# Editing a minibinder against a diguanylate cyclase

Our starting design is an 87-residue, three-helix minibinder: DDDDDRRGRRQWQRALSLYRRVERVERRMIRVIRRSRDGDDDDDERRLRRLEREKRRLLREYRRAEGELERDFMDAAEINRRFRAFR

It sits against a diguanylate cyclase from Pseudomonadota: MPSERPHSEDYVPVPALSRASPHRGVAGAGFSRALPYIPMEGGVPKKKSPAATEREEPISHGEIRDAISVLEQALFNHVQWTDALNITLICHLRPDERDLSPNAHRECRLGQWYYNENTRVVRTNPNFTELEEAHREVHRRAAHLLGLSASRQEIPMADYEQFTHELKRLRLQIETLKRELEDEIYNVDELTGASTRVGMLTKLREQHELVKRKLETCAIVMMDIDKFKDVNDTYGHSIGDQALATFAHHVMRNTRPFDRLFRYGGEEFLLYAPHTDMISVRRMIERIRSELEKIEIISPGYAPFFISASFGIAILDPDVPVMDSIERADLAVYAAKARGRNRTVIWDPSLERAGTK

Computed backbone of the complex, before any changes:
């Protein structure tokens, strides 16, 4: 009786994010210019630039979506590949030569994508290093099993179990990394580029563990755009959206790389500022506040106008829950608004008595 | 000019590496803290102190690298923009 492989063309390596990725990347949000930041407006350079056209483009949502798609395809394709491998082992078929190569992990579509020099998300994200190791180990163990079968040797149960263990490990790592990338896309507010509120408390609670042990000092800043309803009522929601984007971009340009801006509500933002003290944070926020009122908000077809915001600062207090520190910052914003807006208030206990209304 | 571009990219990659190492050390510290809640282990406290010292060292190195970038290659707003894109 003839012995044959089920589908010889089915031994193709895992597909890459090939032909259709750019089209899928156009499906709405996240495929425009990279992260929403205020473009350099042609301001005076502080120093001579390395080159007039030197641009290290930010990782785009499209690039992240492409990575997610590759990881999803890898899960599917490795299932198909494993089925074909098992048929080859069980039915004593001749192995595909591609699976015997010591570089088989580089030849599949996940491998081709991973080792592509233009795959910026891989080069800049160290979490892919563990994925690469697991992927290589899976292919190495598969080649070992196929080599035993091709030499007509019995396959020890332990060798097959080691292969399935590594395959499960690889699947878990792909799923974990895919979730992390999905969280990055879904945790960015498309209008403003600030982080969304999703996951904010988890991040703050993690940092609070360090604060409680005096291993870290952090501040939080609640921010609220003054009279934003009036902007919407006067200029419409499209211009109101421009004001939100302008505000968020201004804050993000003038904070440190470790700082994280979250969109807390419609016109409310929360800044998380680690590795700092109250004096430094107050100075930074006052600079942001005073410069904000000088920014012309420009939208096609409208005359420029100006906005201001009210700011409330609190520490991430080691002795109270994170939500209480957030409430303190919010009370400070309320006090700033009650005192005439366009100002910064640092929370202290007297604000609890004053803010009981 | 091409040499300046290569130096700028190397300095950027160094600063980015230091930034990411700080975040990795912080994640390891948090994992140690969460594990200590489940057991009595003085080794975890010693490990946490080593990690905190490592974090402080990395932050100093990062601030130096960031200062060199700002001095020689790009202003603070551009530095902030690039880091937010990679977070």
């Amino acid at each position: 009786m003839p012995s044959e492989r089920p589908h010889s063309e089915d031994y193709v390596p895992v597909p890459a994010l090939s032909r259709a990725s750019p089209h899928r990347g156009v499906a709405g949000a996240g495929f425009s210019r990279a992260l929403p930041y205020i473009p350099m407006e042609g301001g005076v350079p502080k120093k001579k630039s390395p080159a007039a056209t030197e641009r290290e483009e930010p990782i785009s949502h499209g690039e992240i979506r492409d990575a997610i798609s590759v990881l999803e395809q890898a899960l599917f394709n490795h299932v198909q590949w494993t089925d074909a491998l098992n048929i080859t082992l069980i039915c004593h078929l001749r192995p595909d030569e591609r699976d015997l190569s010591p570089n088989a992990h580089r030849e599949c579509r996940l491998g081709q994508w991973y080792y592509n020099e233009n795959t910026r998300v891989v080069r800049t994200n160290p979490n892919f290093t563990e994925l690469e190791e697991a992927h290589r180990e899976v292919h190495r163990r598969a080649a070992h099993l196929l080599g035993l079968s091709a030499s007509r040797q019995e396959i020890p149960m332990a060798d097959y179990e080691q292969f399935t263990h590594e395959l499960k490990r690889l699947r878990l790592q792909i799923e974990t990394l895919k979730r992390e990338l999905e969280d990055e896309i879904y945790n960015v507010d498309e209008l403003t580029g600030a982080s969304t509120r999703v996951g904010m408390l988890t991040k703050l609670r993690e940092q609070h563990e360090l604060v409680k042990r005096k291993l870290e000092t952090c501040a939080i800043v609640m921010m609220d755009i003054d009279k934003f309803k009036d902007v919407n009522d006067t200029y419409g929601h499209s211009i109101g959206d421009q004001a939100l984007a302008t505000f968020a971009h201004h804050v993000m340009r003038n904070t440190r790389p470790f700082d994280r801006l979250f969109r807390y509500g419609g016109e409310e933002f929360l800044l998380y500022a680690p590795h700092t003290d109250m004096i430094s944070v107050r100075r930074m926020i006052e600079r942001i506040r005073s410069e904000l009122e000088k920014i012309e908000i420009i939208s096609p077809g409208y005359a420029p106008f100006f906005i201001s915001a009210s700011f409330g600062i609190a520490i991430l207090d080691p002795d109270v829950p994170v939500m209480d520190s957030i409430e303190r910052a919010d009370l400070a914003v309320y006090a700033a608004k009650a005192r005439g807006r366009n100002r910064t208030v640092i929370w202290d206990p007297s604000l609890e008595r004053a803010g009981t209304k | 000019d091409d040499d300046d571009d290569r130096r700028g990219r190397r300095q950027w990659q160094r600063a980015l590496s230091l930034y990411r190492r700080v975040e990795r050390v912080e994640r390891r510290m948090i994992r140690v803290i969460r594990r200590s809640r489940d057991g009595d282990d003085d080794d975890d406290e010693r490990r946490l102190r080593r990690l905190e010292r490592e974090k402080r060292r990395l932050l100093r190195e990062y601030r130096r690298a960031e200062g060199e970038l700002e001095r020689d290659f790009m202003d603070a707003a551009e530095i902030n923009r690039r880091f937010r894109a990679f977070r």

Binder helices 1 and 2 cover the target's Leu210, Leu215 and Phe258, while helix 3 hydrogen-bonds to target backbone around Met252 to Thr255. Every structure and effect here is computed, with no experimental confirmation.

## Y19F+E26N+A76E+F83L

Would you agree that Y19F+E26N+A76E+F83L beats the starting design? It does, in prediction, and becomes the running best.

On helix 1, Asn26 removes a negative charge beside target Glu216 and hydrogen-bonds to target Gln207. On helix 3, Glu76 gains a salt bridge to target Arg287. Binder Phe19 and Leu83 keep their predecessors' packing partners. Better charge matching plausibly helps, though the pose shifts and no edit is isolated.

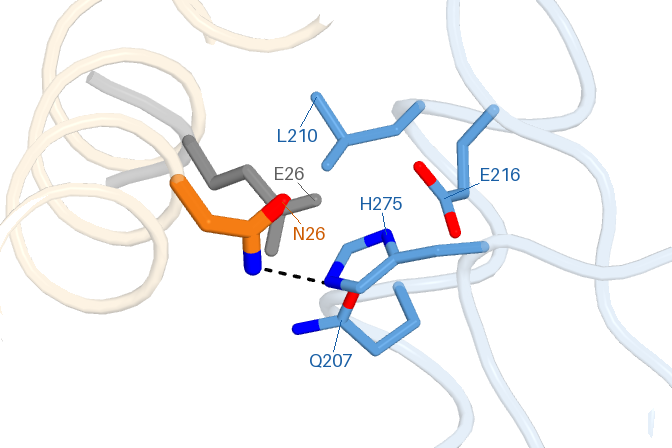
E26N, with the old side chain gray, the new one orange, and target Gln207, Leu210, Glu216 and His275 blue. Throughout, dashed lines are the polar contacts of just the one model drawn; the discussion ignores those that don't recur across predictions.

## R9Q+I33H+R82T+R84E

True or false, R9Q+I33H+R82T+R84E strengthens binding? False; predicted binding is far weaker.

Binder Arg84 hydrogen-bonds to the backbone of target Met252, Thr255 and Arg256. Glutamate cannot donate such bonds and finds no stable partner. Binder His33 also gives up packing against target Glu209 and Leu210. Either loss could matter, and the binder docks differently.

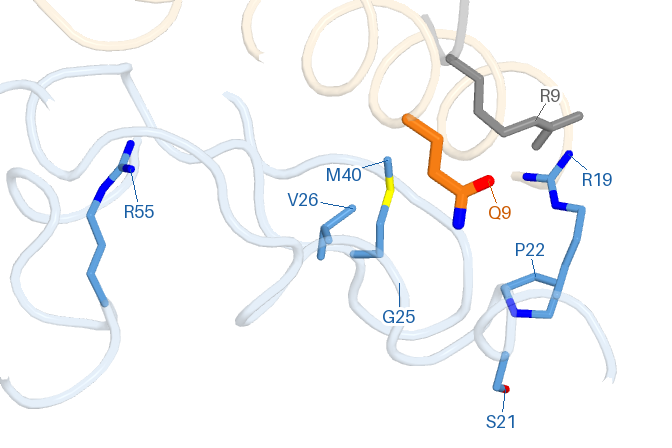
R9Q, with target residues including Met40 and Arg55.

## E52K+F86Y

Does E52K+F86Y tighten or loosen the modelled complex? It loosens it.

On helix 2, Lys52 still touches target Leu215 and adds a hydrogen bond to target Lys214's backbone. On helix 3, Tyr86 loses phenylalanine's packing against target Glu56, Glu57 and Pro58. With the pose shifting too, blame remains uncertain.

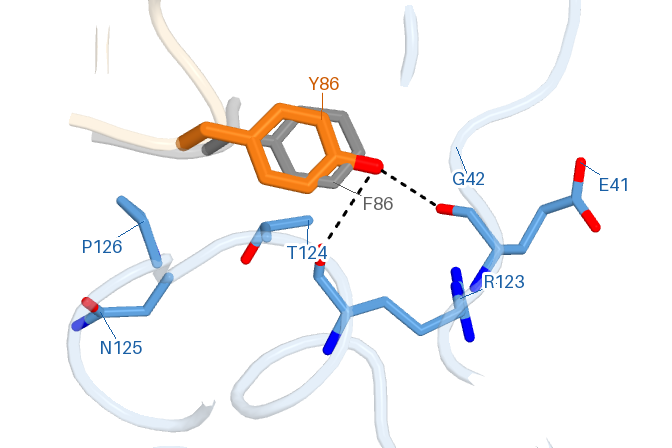
F86Y, with the old binder overlaid on the new pose and target Glu41, Gly42 and Thr124 drawn.

## E52S+E78I+R81F+R82H

Would I regret ordering E52S+E78I+R81F+R82H? Probably; predicted binding worsens.

On helix 3, Phe81 replaces a likely repulsion from target Arg253 with packing, and Ile78 and His82 meet target Ile38. But the binder's short Ser52 only grazes target Leu215, and its Trp12 and Gln13 lose their contacts. Those losses may outweigh the gains.

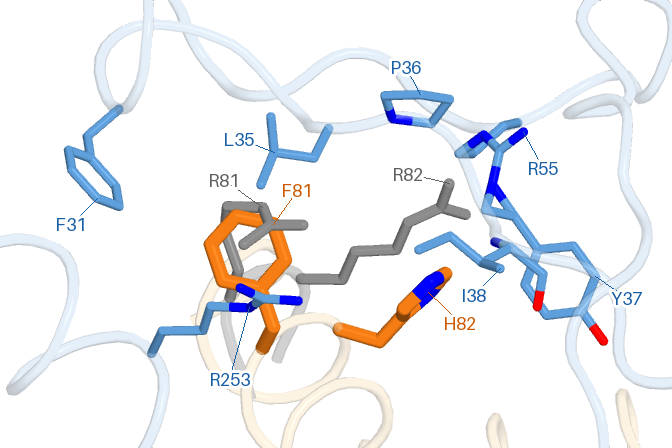
R81F+R82H, with target residues including Ile38 and Arg253.

## E78I+R84T

Imagine changing the running best only by E78I+R84T. How would affinity compare? It is predicted to be far lower.

Binder position 78 has no lasting contact before or after, whereas Thr84 loses arginine's hydrogen bonds to the target backbone. Threonine is probably too short to reach, so suspicion again falls on losing Arg84.

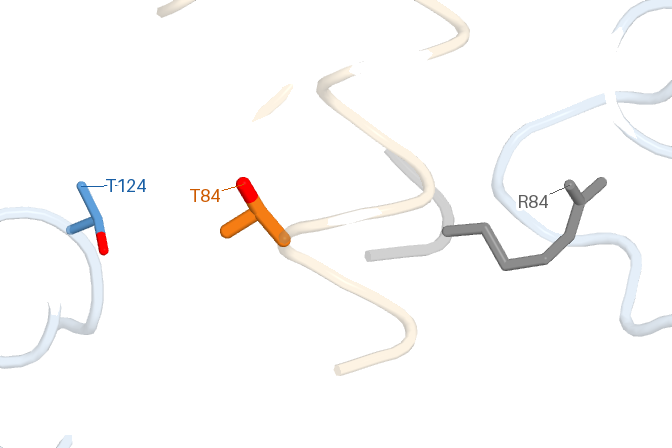
R84T, with the old binder overlaid on the new pose and target Thr124 drawn.

## I33V+E70S

Does I33V+E70S do anything to binding at all? Yes, it strengthens predicted binding, and this mutant becomes the running best.

On helix 1, the smaller Val33 still rests against target Glu209, Leu210 and Arg213. Position 70, on helix 2, stays out of the interface. These contacts do not explain the gain, though elsewhere binder Arg20 engages target Thr124 and Pro126, and binder Arg24 meets target Glu130.

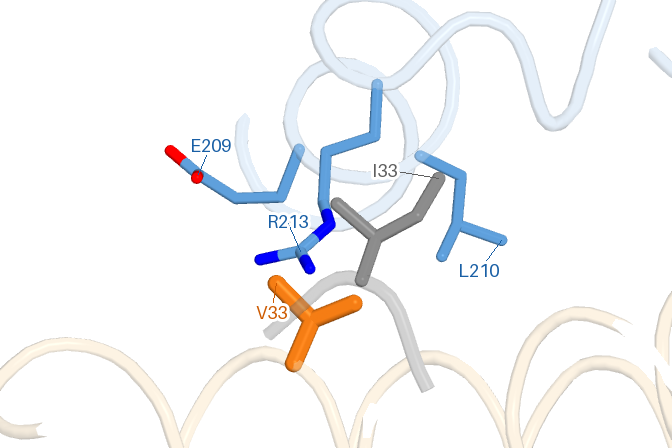
I33V, with target Glu209, Leu210 and Arg213.

## F19Y+N26E+K55Y+A77D

Suppose I claim F19Y+N26E+K55Y+A77D beats the running best. Do you agree? The prediction disagrees: binding is far worse.

Binder Glu26 keeps the hydrogen bond to target Gln207 but puts negative charge back beside target Glu216. Meanwhile, binder Tyr55 trades lysine's salt bridge to that glutamate for hydrogen bonds. Binder Asp77 also largely loses alanine's packing against target Arg253. Poorer charge matching may outweigh binder Tyr19's new hydrogen bond to target Pro257's backbone.

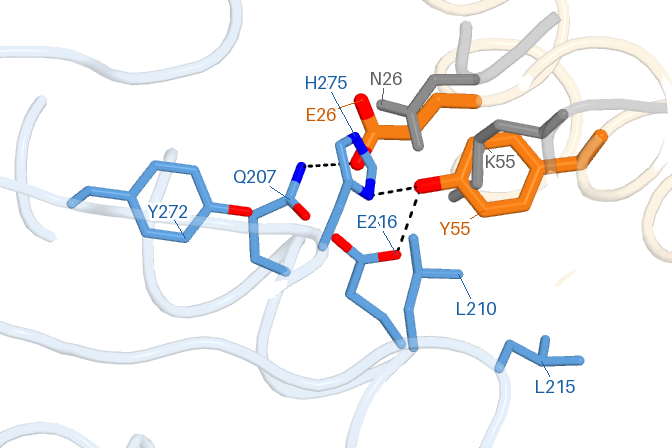
N26E+K55Y, with target residues including Gln207, Glu216 and His275.

## E23T+R31K+V33A+R82I

Is it true that E23T+R31K+V33A+R82I strengthens binding? No, computed binding weakens.

Along helix 1, Thr23 only brushes target Phe258, Ala33 loses target Glu209 and Leu210, and Lys31 drops the salt bridge to target Glu130 despite keeping its charge. Shorter side chains may simply lack the reach.

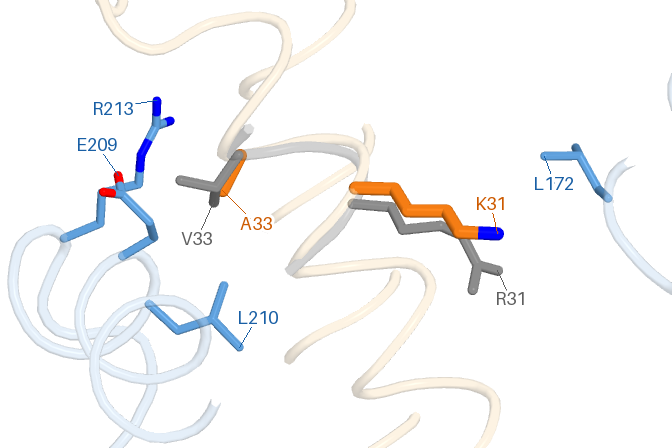
R31K+V33A, with the old binder overlaid on the new pose and target Glu209, Leu210 and Arg213 drawn.

## R82L+F86Y

Does R82L+F86Y tighten or loosen the modelled complex? Neither; it is about unchanged, and the running best stays.

Binder position 82 has no stable partner either way. Binder Tyr86 loses target Glu57 but keeps Glu56 and Pro58, so tyrosine seems tolerable in this setting.

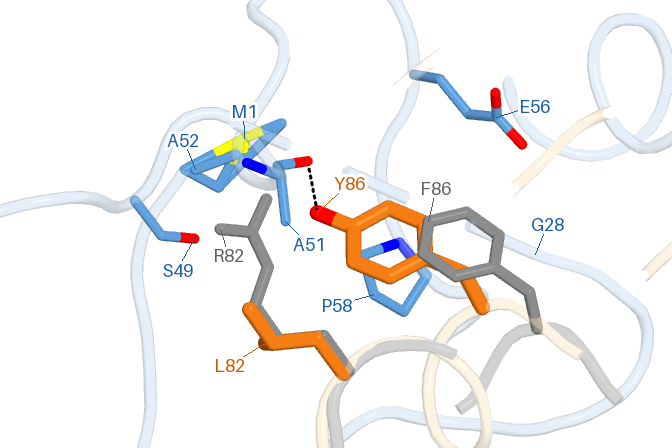
R82L+F86Y, with the old binder overlaid on the new pose and target Glu56 and Pro58 drawn.

## R27N+M29W+L59N+R82K

Is R27N+M29W+L59N+R82K an order I'd regret? Very likely; predicted binding is far worse.

This mutant cannot be placed reliably, so only the old contacts guide us. Binder Arg27 pairs with target Glu180, Met29 covers target Leu210 and Leu215, and Leu59 meets target Phe258 and His275. Lost charge, added bulk or a polar group in a hydrophobic patch could each hurt.

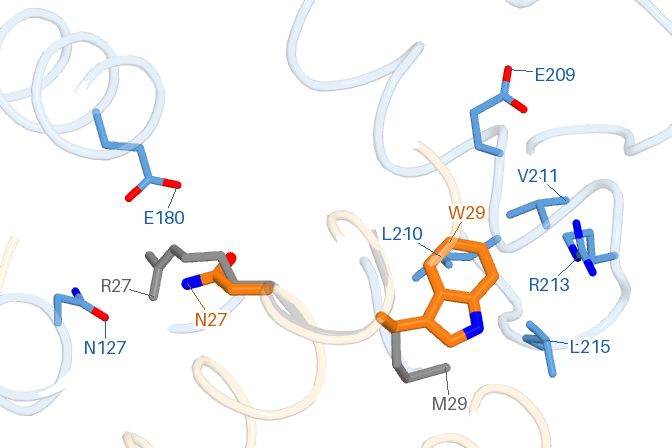
R27N+M29W overlaid on the earlier design's pose, with target Asn127, Glu180, Leu210 and Leu215.

## W12F+R20Q

Picture the running best with just W12F+R20Q. Where would its affinity fall? Predicted affinity is comparable, so neither edit is kept.

On helix 1, Trp12's faint contact with target Glu56 disappears, as do Arg20's contacts with target Thr124 and Pro126. These look dispensable, although a new hydrogen bond from binder Glu23 to target His275 may compensate.

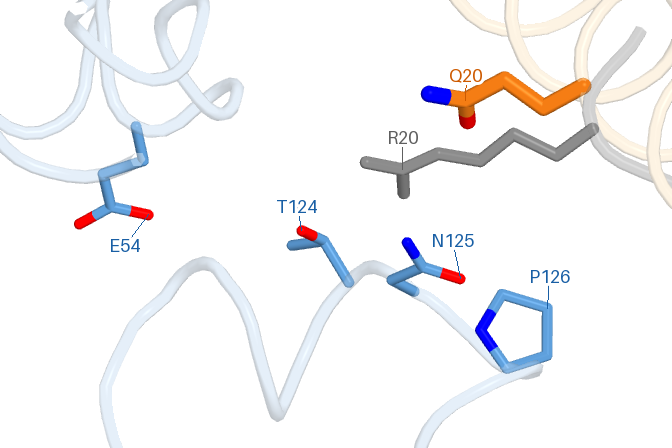
R20Q, with target Glu54, Thr124, Asn125 and Pro126.

## R20Q+V22T+K55H+R84P

Does R20Q+V22T+K55H+R84P affect binding at all? Yes, it greatly weakens predicted binding.

Binder Pro84 loses arginine's hydrogen bonds and may distort helix 3, while binder His55 loses the salt bridge to target Glu216. These are likelier culprits than binder Thr22, which still touches target Phe258, or the previously tolerated Gln20.

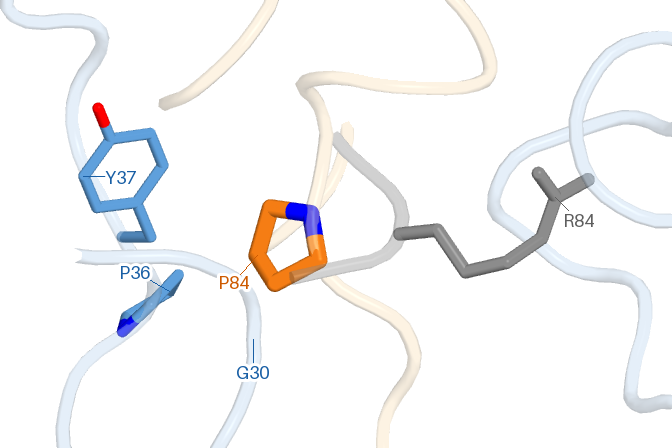
R84P, with the old binder overlaid on the new pose and target Gly30, Pro36 and Tyr37 drawn.

## R27T+R28K

Say I claim R27T+R28K improves on the running best. Agree or disagree? Disagree; it is predicted to bind worse.

On helix 1, Thr27 loses a hydrogen bond to target Asn127 and a salt bridge to target Glu180. Binder positions 24, 28 and 31 all let go of target Glu130. Arginine's long reach and broad charged tip probably suit this acidic patch.

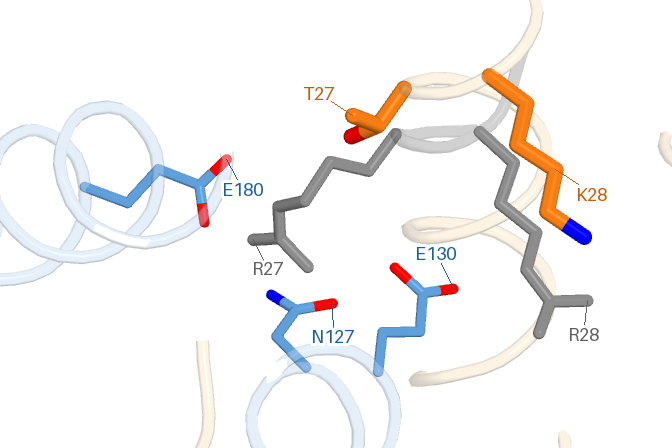
R27T+R28K, with target Asn127, Glu130 and Glu180.

## What the target wants

The overall best carries Y19F+E26N+I33V+E70S+A76E+F83L and is predicted to bind far better than the start, with a confidently modelled interface: DDDDDRRGRRQWQRALSLFRRVERVNRRMIRVVRRSRDGDDDDDERRLRRLEREKRRLLREYRRAEGELSRDFMDEAEINRRLRAFR

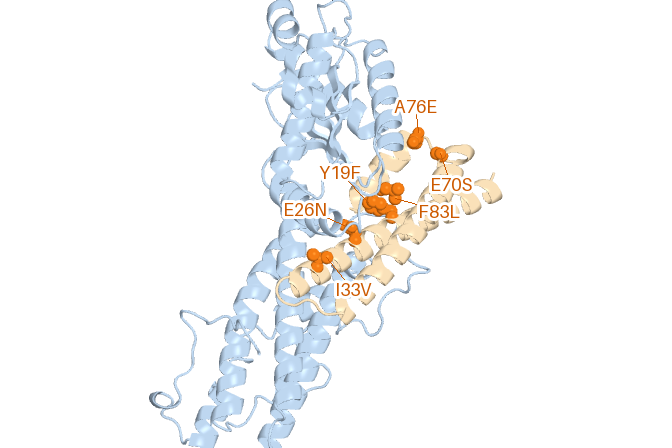
The final complex, with the target pale blue, the binder pale orange and side chains that differ from the start as orange spheres.

The predictions favor hydrophobic binder side chains over the target's nonpolar patches: Phe19, Val22, Leu59, Tyr62 and Leu83 around target Pro257 and Phe258, and Met29, Ile30 and Val33 against target Leu210. Around these, they favor a neutral Asn26 and a positive Lys55 near target Glu216, arginines at 27, 28 and 31 facing target Glu130 and Glu180, and Arg84 bonding to the target backbone.

Because edits always come in groups, these preferences are inferences. The clearest warning is against replacing binder Arg84, since every mutant lacking it fares far worse. The predictions also discourage an acid beside target Glu216 and trimming the binder arginines that reach the acidic patch.